Shaping a nanobody against a Pandoraea terrae antitoxin domain protein

The target is the antitoxin Xre/MbcA/ParS-like toxin-binding domain-containing protein from Pandoraea terrae.

Target sequence: MGANNRALTTKQPERISGLSGLIRQVQTMIEHSGNPDKFNAAQWVDQWIETPNPALGGIRPSALMDTVAGQALVSSVLSKMLSGAYA

Starting nanobody, numbered sequentially along the chain: QVQLQESGGGLVQAGGSLRLSCAASGRAFLLLNMGWFRQAPGKEREFVAAVDPDGGSTYYADSVKGRFTISRDNAKNTVFLQMNSLKPEDTAVYYCAGSLNLPLSSDPDSYDYWGKGTQVTVSS

Folding the sequences together gives this model.
Amino acid sequence: MGANNRALTTKQPERISGLSGLIRQVQTMIEHSGNPDKFNAAQWVDQWIETPNPALGGIRPSALMDTVAGQALVSSVLSKMLSGAYA
Amino acid sequence: QVQLQESGGGLVQAGGSLRLSCAASGRAFLLLNMGWFRQAPGKEREFVAAVDPDGGSTYYADSVKGRFTISRDNAKNTVFLQMNSLKPEDTAVYYCAGSLNLPLSSDPDSYDYWGKGTQVTVSS
């Protein structure tokens, strides 16, 4: 995690790294579950982060992806969803 | 790899209620938009309702708004359709469907997985 306080507004590399982490979470789950041939984890994540999420009080995950703390929260929400447990 | 099986259909009088269930196999269910469609004899398949993977967003056909509720229980790999205030016009085979494409869609061509259907018959 490359978080620091002075770079929150310029965290394009951390946003890219956070997105890759989410994609890996989804890809790992599908690989363990018998992956559908046409599933695109990157496309799925890209759409999912733009959908208001009830576990985030109706905020879109994409709104939190510019900070390491936000990425950790989003990753936790996704992990709970993929385990079948809602936060 | 996802298999869908509907249950809960049957005969009910107008004004009554039914709850349909759709059991899914496979954990890819957790990634799916889930929907219900219906088809009456001699008609094209009609969108009923859809819910996103988190259960946070829903979308309903105008003909069922306020009467039907879609929900999902991701711990049980199950989707539900609660149907209240049923009318004879609701008589159809109801199909559960799943889509890997987000966001929610009423287009049946957006859905990749389909159940076998369950008959709902509403008598006057």

All structures and outcomes here are computed predictions, with no measurements behind them.

The first mutant carries L31E in the nanobody's CDR1 loop, and the result is a predicted loss. A hydrophobic side chain becomes an acidic one, but neither version can be placed reliably on the target, so contacts cannot explain the difference. The starting sequence remains the working design, on which the next mutant is built.

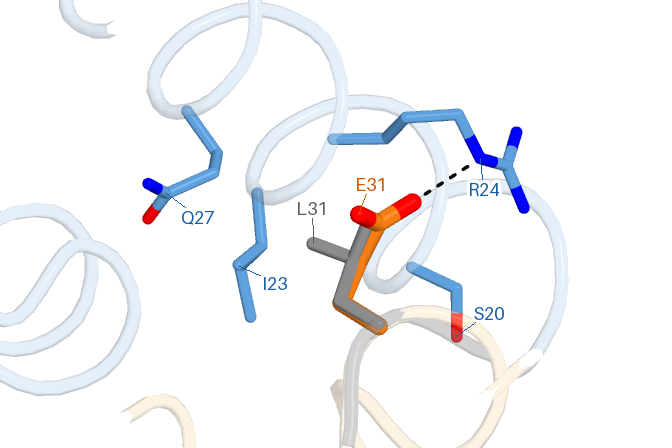
L31E near target I23, R24 and Q27, with the old binder laid onto the new pose, the old side chain gray, the new one orange and target residues blue. Here and below, any dashes link polar atoms that lie close in one sampled model; the text follows the consensus of the predictions, so the two can differ.

Pairing R27A in CDR1 with L102R in CDR3 also gives a predicted loss. One loop sheds a positive charge and the other acquires one, while the binding position stays uncertain.

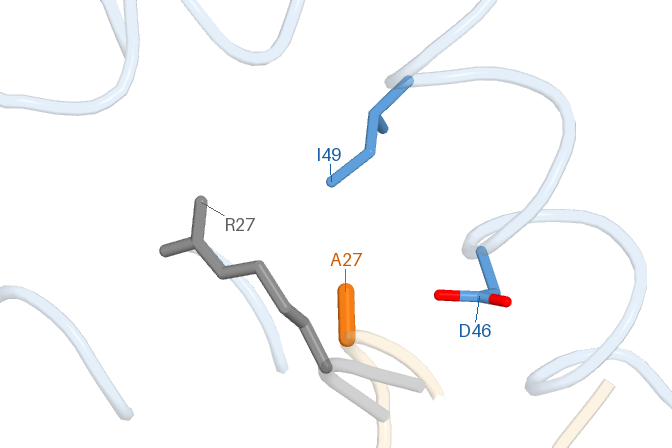
R27A near target D46 and I49, with the old binder laid onto the new pose.

At the same positions, R27W and L102N bring another predicted loss. An aromatic ring in CDR1 and an amide in CDR3 still yield no dependable contacts to interpret.

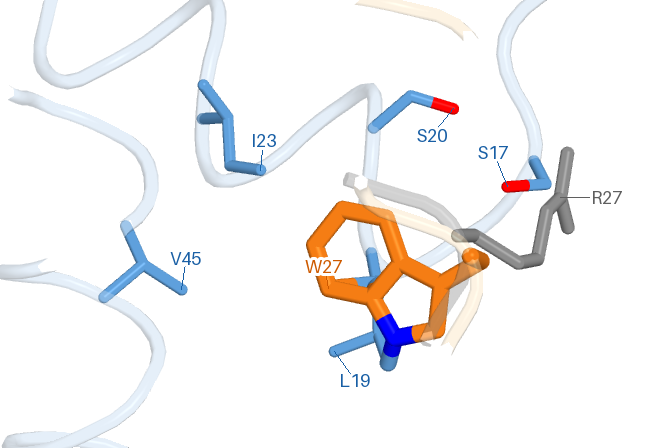
R27W near target L19, I23 and V45, with the old binder overlaid on the new pose.

L31Q, together with P53Y in CDR2, comes out as a predicted loss. Position 31 turns polar and a rigid proline becomes a bulky aromatic, but the nanobody again settles nowhere convincing.

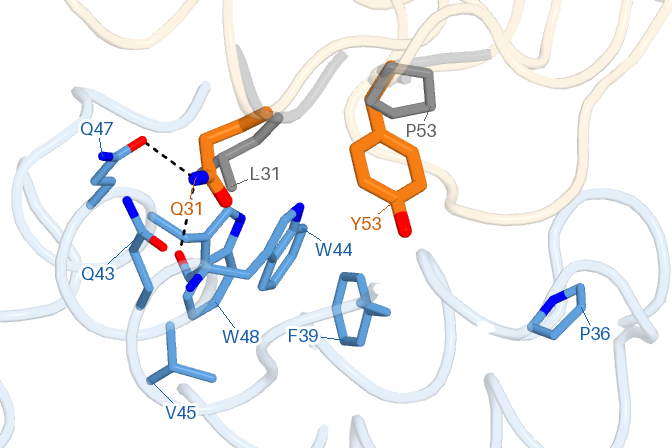
L31Q and P53Y near target F39, W44 and W48, with the old binder laid onto the new pose.

The CDR1 substitutions A28L and N33T produce a predicted gain, and both enter the working design. A credible pose now appears, with the longer L28 grazing target M29, I30 and P36. T33 makes no lasting target contact, though it may influence the loop's shape. Since they arrive together, neither can claim the credit.

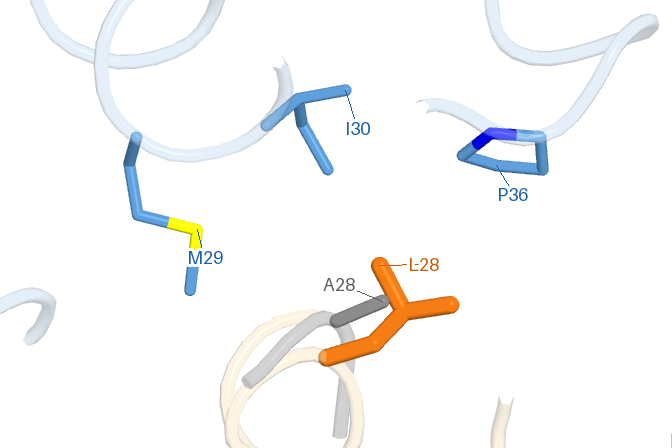
A28L beside target M29, I30 and P36.

L102V adds a predicted gain and is carried forward. Like leucine, valine rests against target W44, Q47 and W48 and makes a backbone hydrogen bond to Q47. The unchanged contacts do not explain the gain, but a shorter, less flexible side chain may fit this surface more easily.

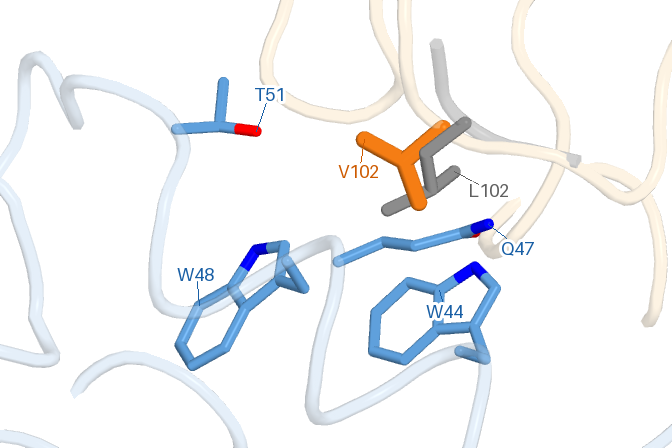
L102V beside target W44, Q47, W48 and T51.

With R27G and L30D in CDR1, the predicted loss is large. Nanobody R27 lies against target Y86 in the working design, and L30 against target L82 and A85, whereas the mutant has no reliable pose. Removing one side chain and putting a charge beside nonpolar residues could each be costly.

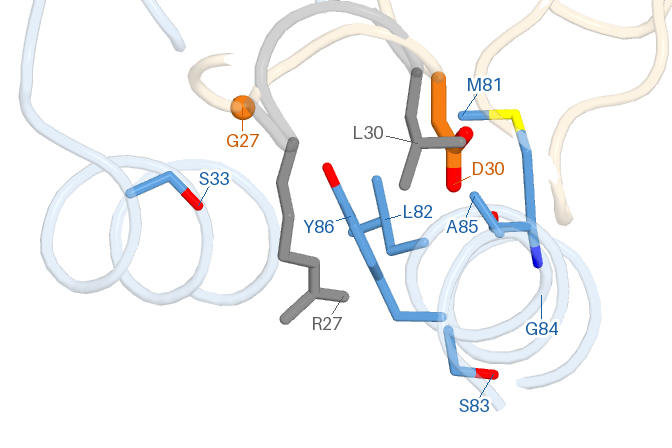
R27G and L30D laid onto the earlier pose, near target L82, A85 and Y86.

Combining L31A with the reversion V102L causes a large predicted loss. Nanobody L31 normally nestles among target V26, M29, I30, F39 and W44, with a backbone hydrogen bond to W44, and the mutant can no longer be placed confidently. Leucine at 102 has already supported a pose against target W44, Q47 and W48, so suspicion falls mainly on alanine leaving the hydrophobic pocket unfilled.

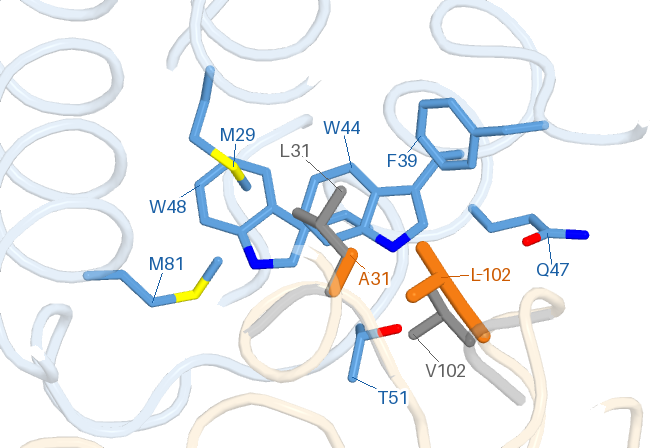
L31A and V102L laid onto the earlier pose, near target M29, F39, W44 and Q47.

L31A with D54S in CDR2 is likewise a large predicted loss. Before the change, nanobody D54 hydrogen-bonds to target W48 and N53 and touches target P54. Afterward, no trustworthy pose remains. The shared L31A is the likelier cause, although this pair cannot separate the effects.

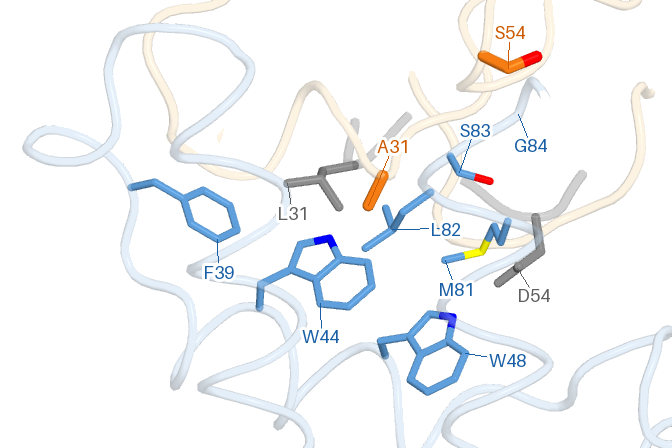
L31A and D54S near target F39, W44, W48 and M81.

On its own, L30W leads to a large predicted loss. Leucine's contacts with target L82 and A85 give way to an uncertain placement. Tryptophan is also hydrophobic, so its size or shape is probably the difficulty.

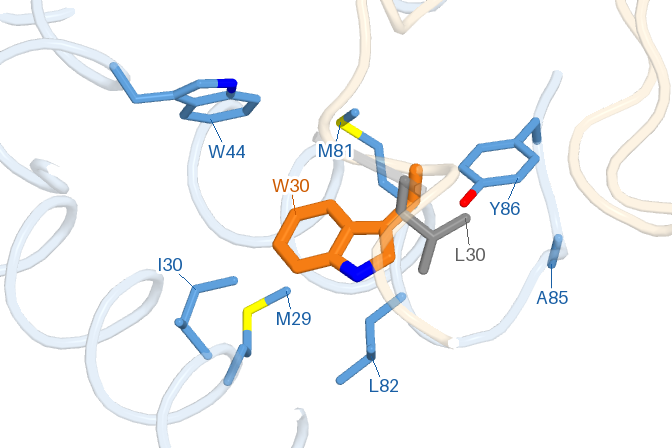
L30W near target M29, L82 and A85.

Changing CDR2 with D52T and D54Y results in a large predicted loss. Nanobody position 52 gives up its light touch on target T51 and P52. Tyrosine at 54 leans on target M81, abandoning the hydrogen bonds to target W48 and N53. CDR3 suffers too: N101 loses its hydrogen bond to target Q47, and V102 its packing against W44 and Q47. The ring may be too bulky for this polar site.

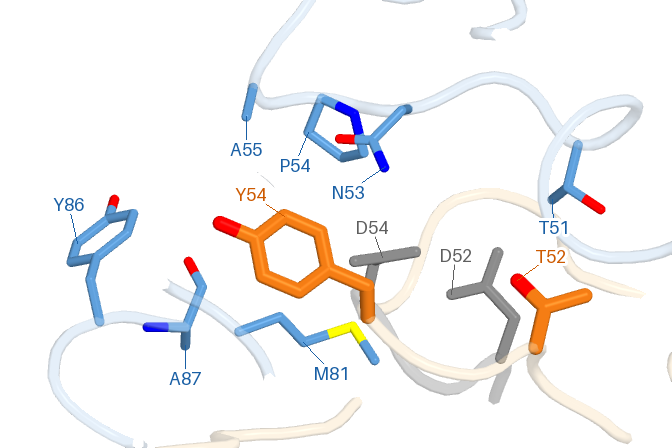
D52T and D54Y near target T51, N53, P54 and M81.

When D52T is joined by N101S in CDR3, there is a predicted loss. T52 again makes no steady contact, and the shorter S101 only brushes target Q47, where asparagine makes a hydrogen bond. Nanobody V102 also slips off target W48. Fresh packing by nanobody L28, P53 and L100 apparently fails to compensate.

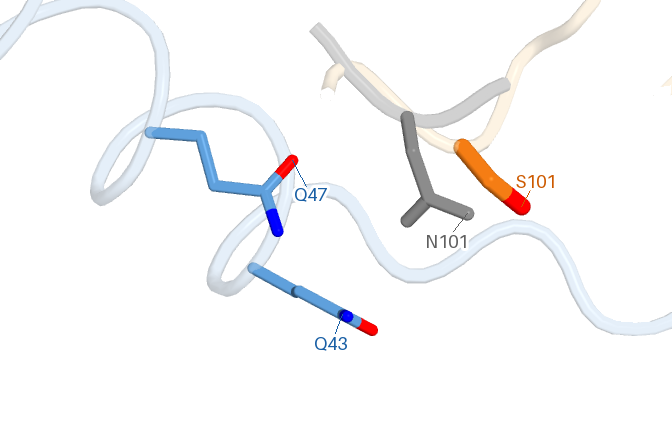
N101S beside target Q43 and Q47.

The reversion L28A leaves the prediction essentially unchanged, and the working design keeps leucine. Either side chain sits against target P36, while nanobody V102 picks up target T51 and L30 lets go of target A85. Leucine seems dispensable here, hinting that N33T contributes to the earlier gain.

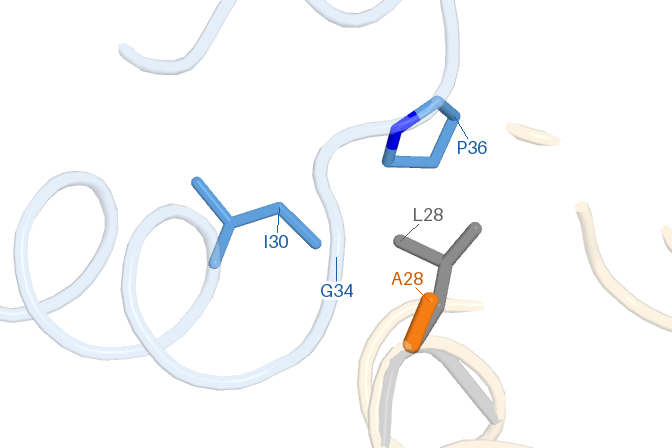
L28A beside target I30, G34 and P36.

A predicted loss follows G56L in CDR2. Leucine presses against target P54, which glycine hardly reaches, but nanobody D54 loses its hydrogen bond to target W48 and L30 its contact with target A85. Despite new packing elsewhere, the added side chain may nudge the loop out of a better arrangement.

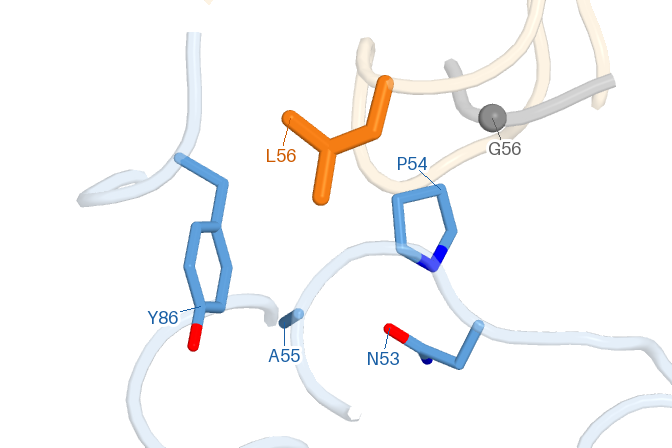
G56L beside target N53, P54 and A55.

The mutant with L31N and P53S shows a large predicted loss. Polar asparagine replaces the leucine in the target's hydrophobic pocket, serine replaces a proline that skims target W44, and the pose becomes unreliable. Asparagine is close to leucine in size, suggesting that nonpolar character matters, though a looser CDR2 could contribute.

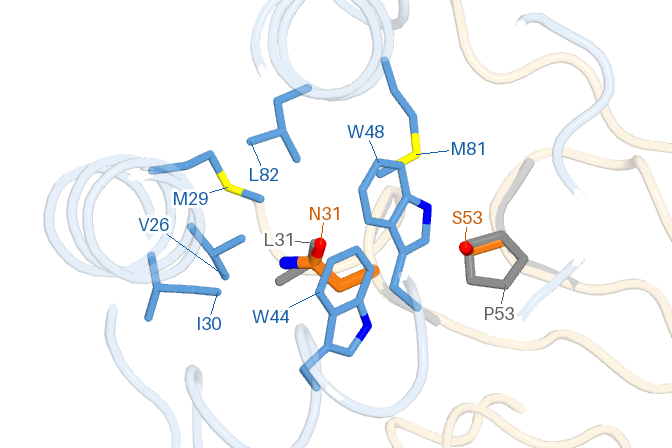
L31N and P53S laid onto the earlier pose, near target V26, M29, I30 and W44.

D54S, with L100F in CDR3, delivers a predicted gain, and this mutant becomes the working design. Serine preserves the hydrogen bonds to target W48 and N53 without a charge. Position 100 moves from target K38 to P36 and F39, whose rings are natural partners for phenylalanine. Nanobody L28 and P53 also settle against target S33 and W44, respectively, although N101 loses its bond to target Q47 and V102 its contact with W48. Either substitution, or both, could be responsible.

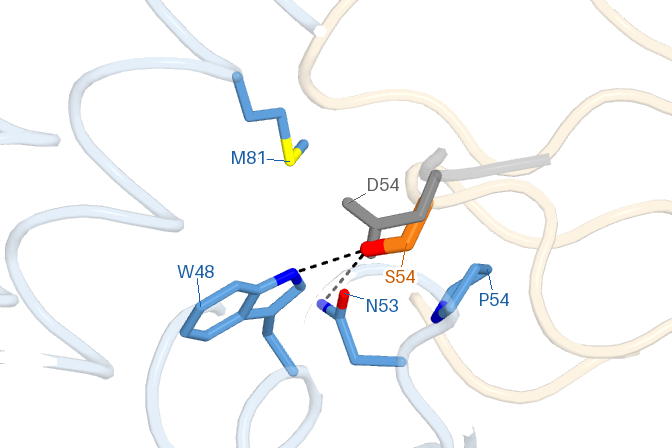
D54S beside target W48, N53 and P54.

F29S in CDR1 plus the reversion F100L amounts to a predicted loss. Neither residue at nanobody position 29 holds a target contact, while L100 keeps target F39 but trades P36 for K38. This fits a preference for a ring at 100. However, nanobody L30 and L31 also lose target M29 and V26, respectively, so F29 may support CDR1 from within.

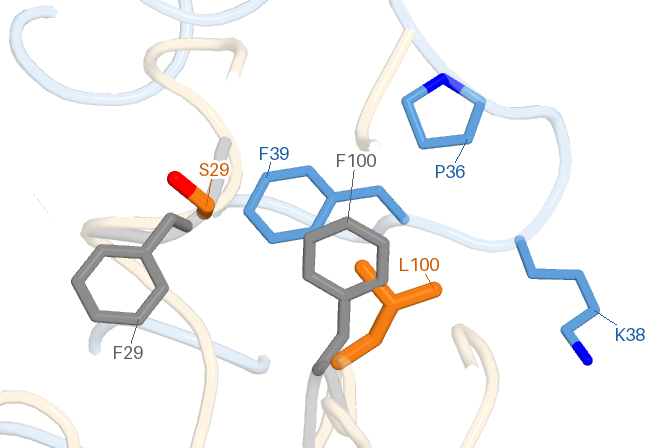
F29S and F100L with target P36, K38 and F39.

Making L28A and F100L together yields a predicted loss. Nanobody position 28 leaves target S33 and P36 for glancing contact with M29 and I30, and L100 only skims target K38, F39, W44 and Q47. Nanobody N101 and V102 recover their old contacts, but that is not enough. Since L28A alone is neutral in the earlier background, losing phenylalanine is the more plausible cause.

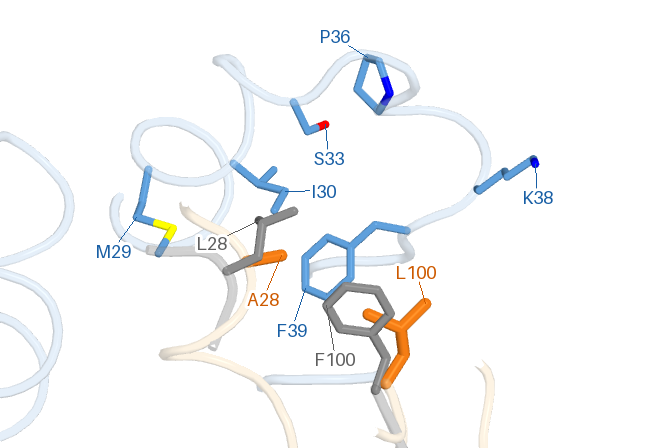
L28A and F100L near target S33, P36, K38 and F39.

For L31F with P53R, the outcome is a large predicted loss. Nanobody L31 fills the hydrophobic pocket and P53 rests on target W44, but their replacements give no dependable pose. Phenylalanine may overfill the pocket, or the long, charged arginine may disturb its edge.

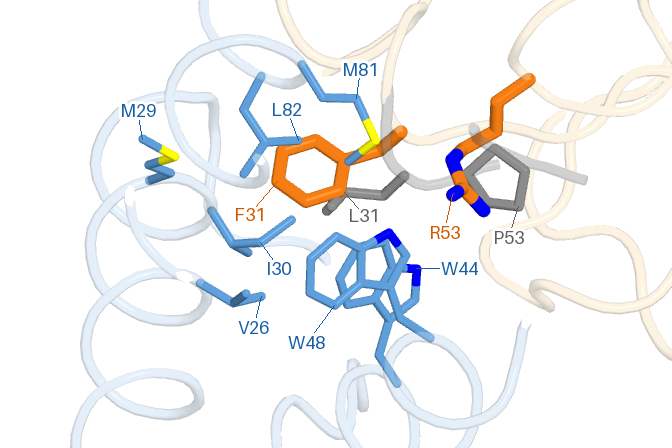
L31F and P53R laid onto the earlier pose, near target V26, M29, I30 and W44.

The best design overall carries A28L, N33T, D54S, L100F and L102V. It represents a large predicted gain over the start, with moderate confidence in its modelled interface.

Final nanobody: QVQLQESGGGLVQAGGSLRLSCAASGRLFLLLTMGWFRQAPGKEREFVAAVDPSGGSTYYADSVKGRFTISRDNAKNTVFLQMNSLKPEDTAVYYCAGSFNVPLSSDPDSYDYWGKGTQVTVSS

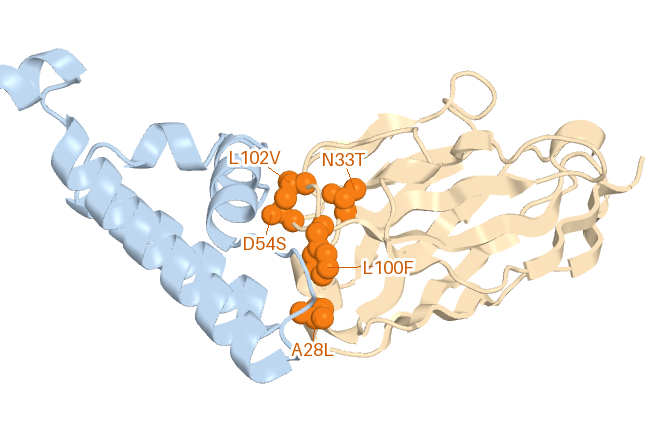
The final complex, with the target pale blue, the nanobody pale orange and side chains that differ from the start as orange spheres.

The predictions favor a binder centered on leucine at 31, seated among target V26, M29, I30, F39 and W44. Every mutant that replaces it fares worse, though most carry a second substitution. Beside it, they favor a medium-sized hydrophobic residue at 30, against target M29 and L82. Nanobody R27 adds a hydrogen bond to the backbone of target L82, position 28 appears more tolerant, and T33 may help indirectly.

In CDR2, the preferred arrangement is proline at 53 against target W44, a small hydrogen-bonding side chain at 54 for target W48 and N53, and glycine at 56. In CDR3, it is a compact valine at 102 against target W44 and Q47, and probably an aromatic ring at 100 for target P36 and F39. The predictions argue against shrinking position 31 or making it polar, against charge at 30, and against extra bulk at 30, 31, 54 or 56.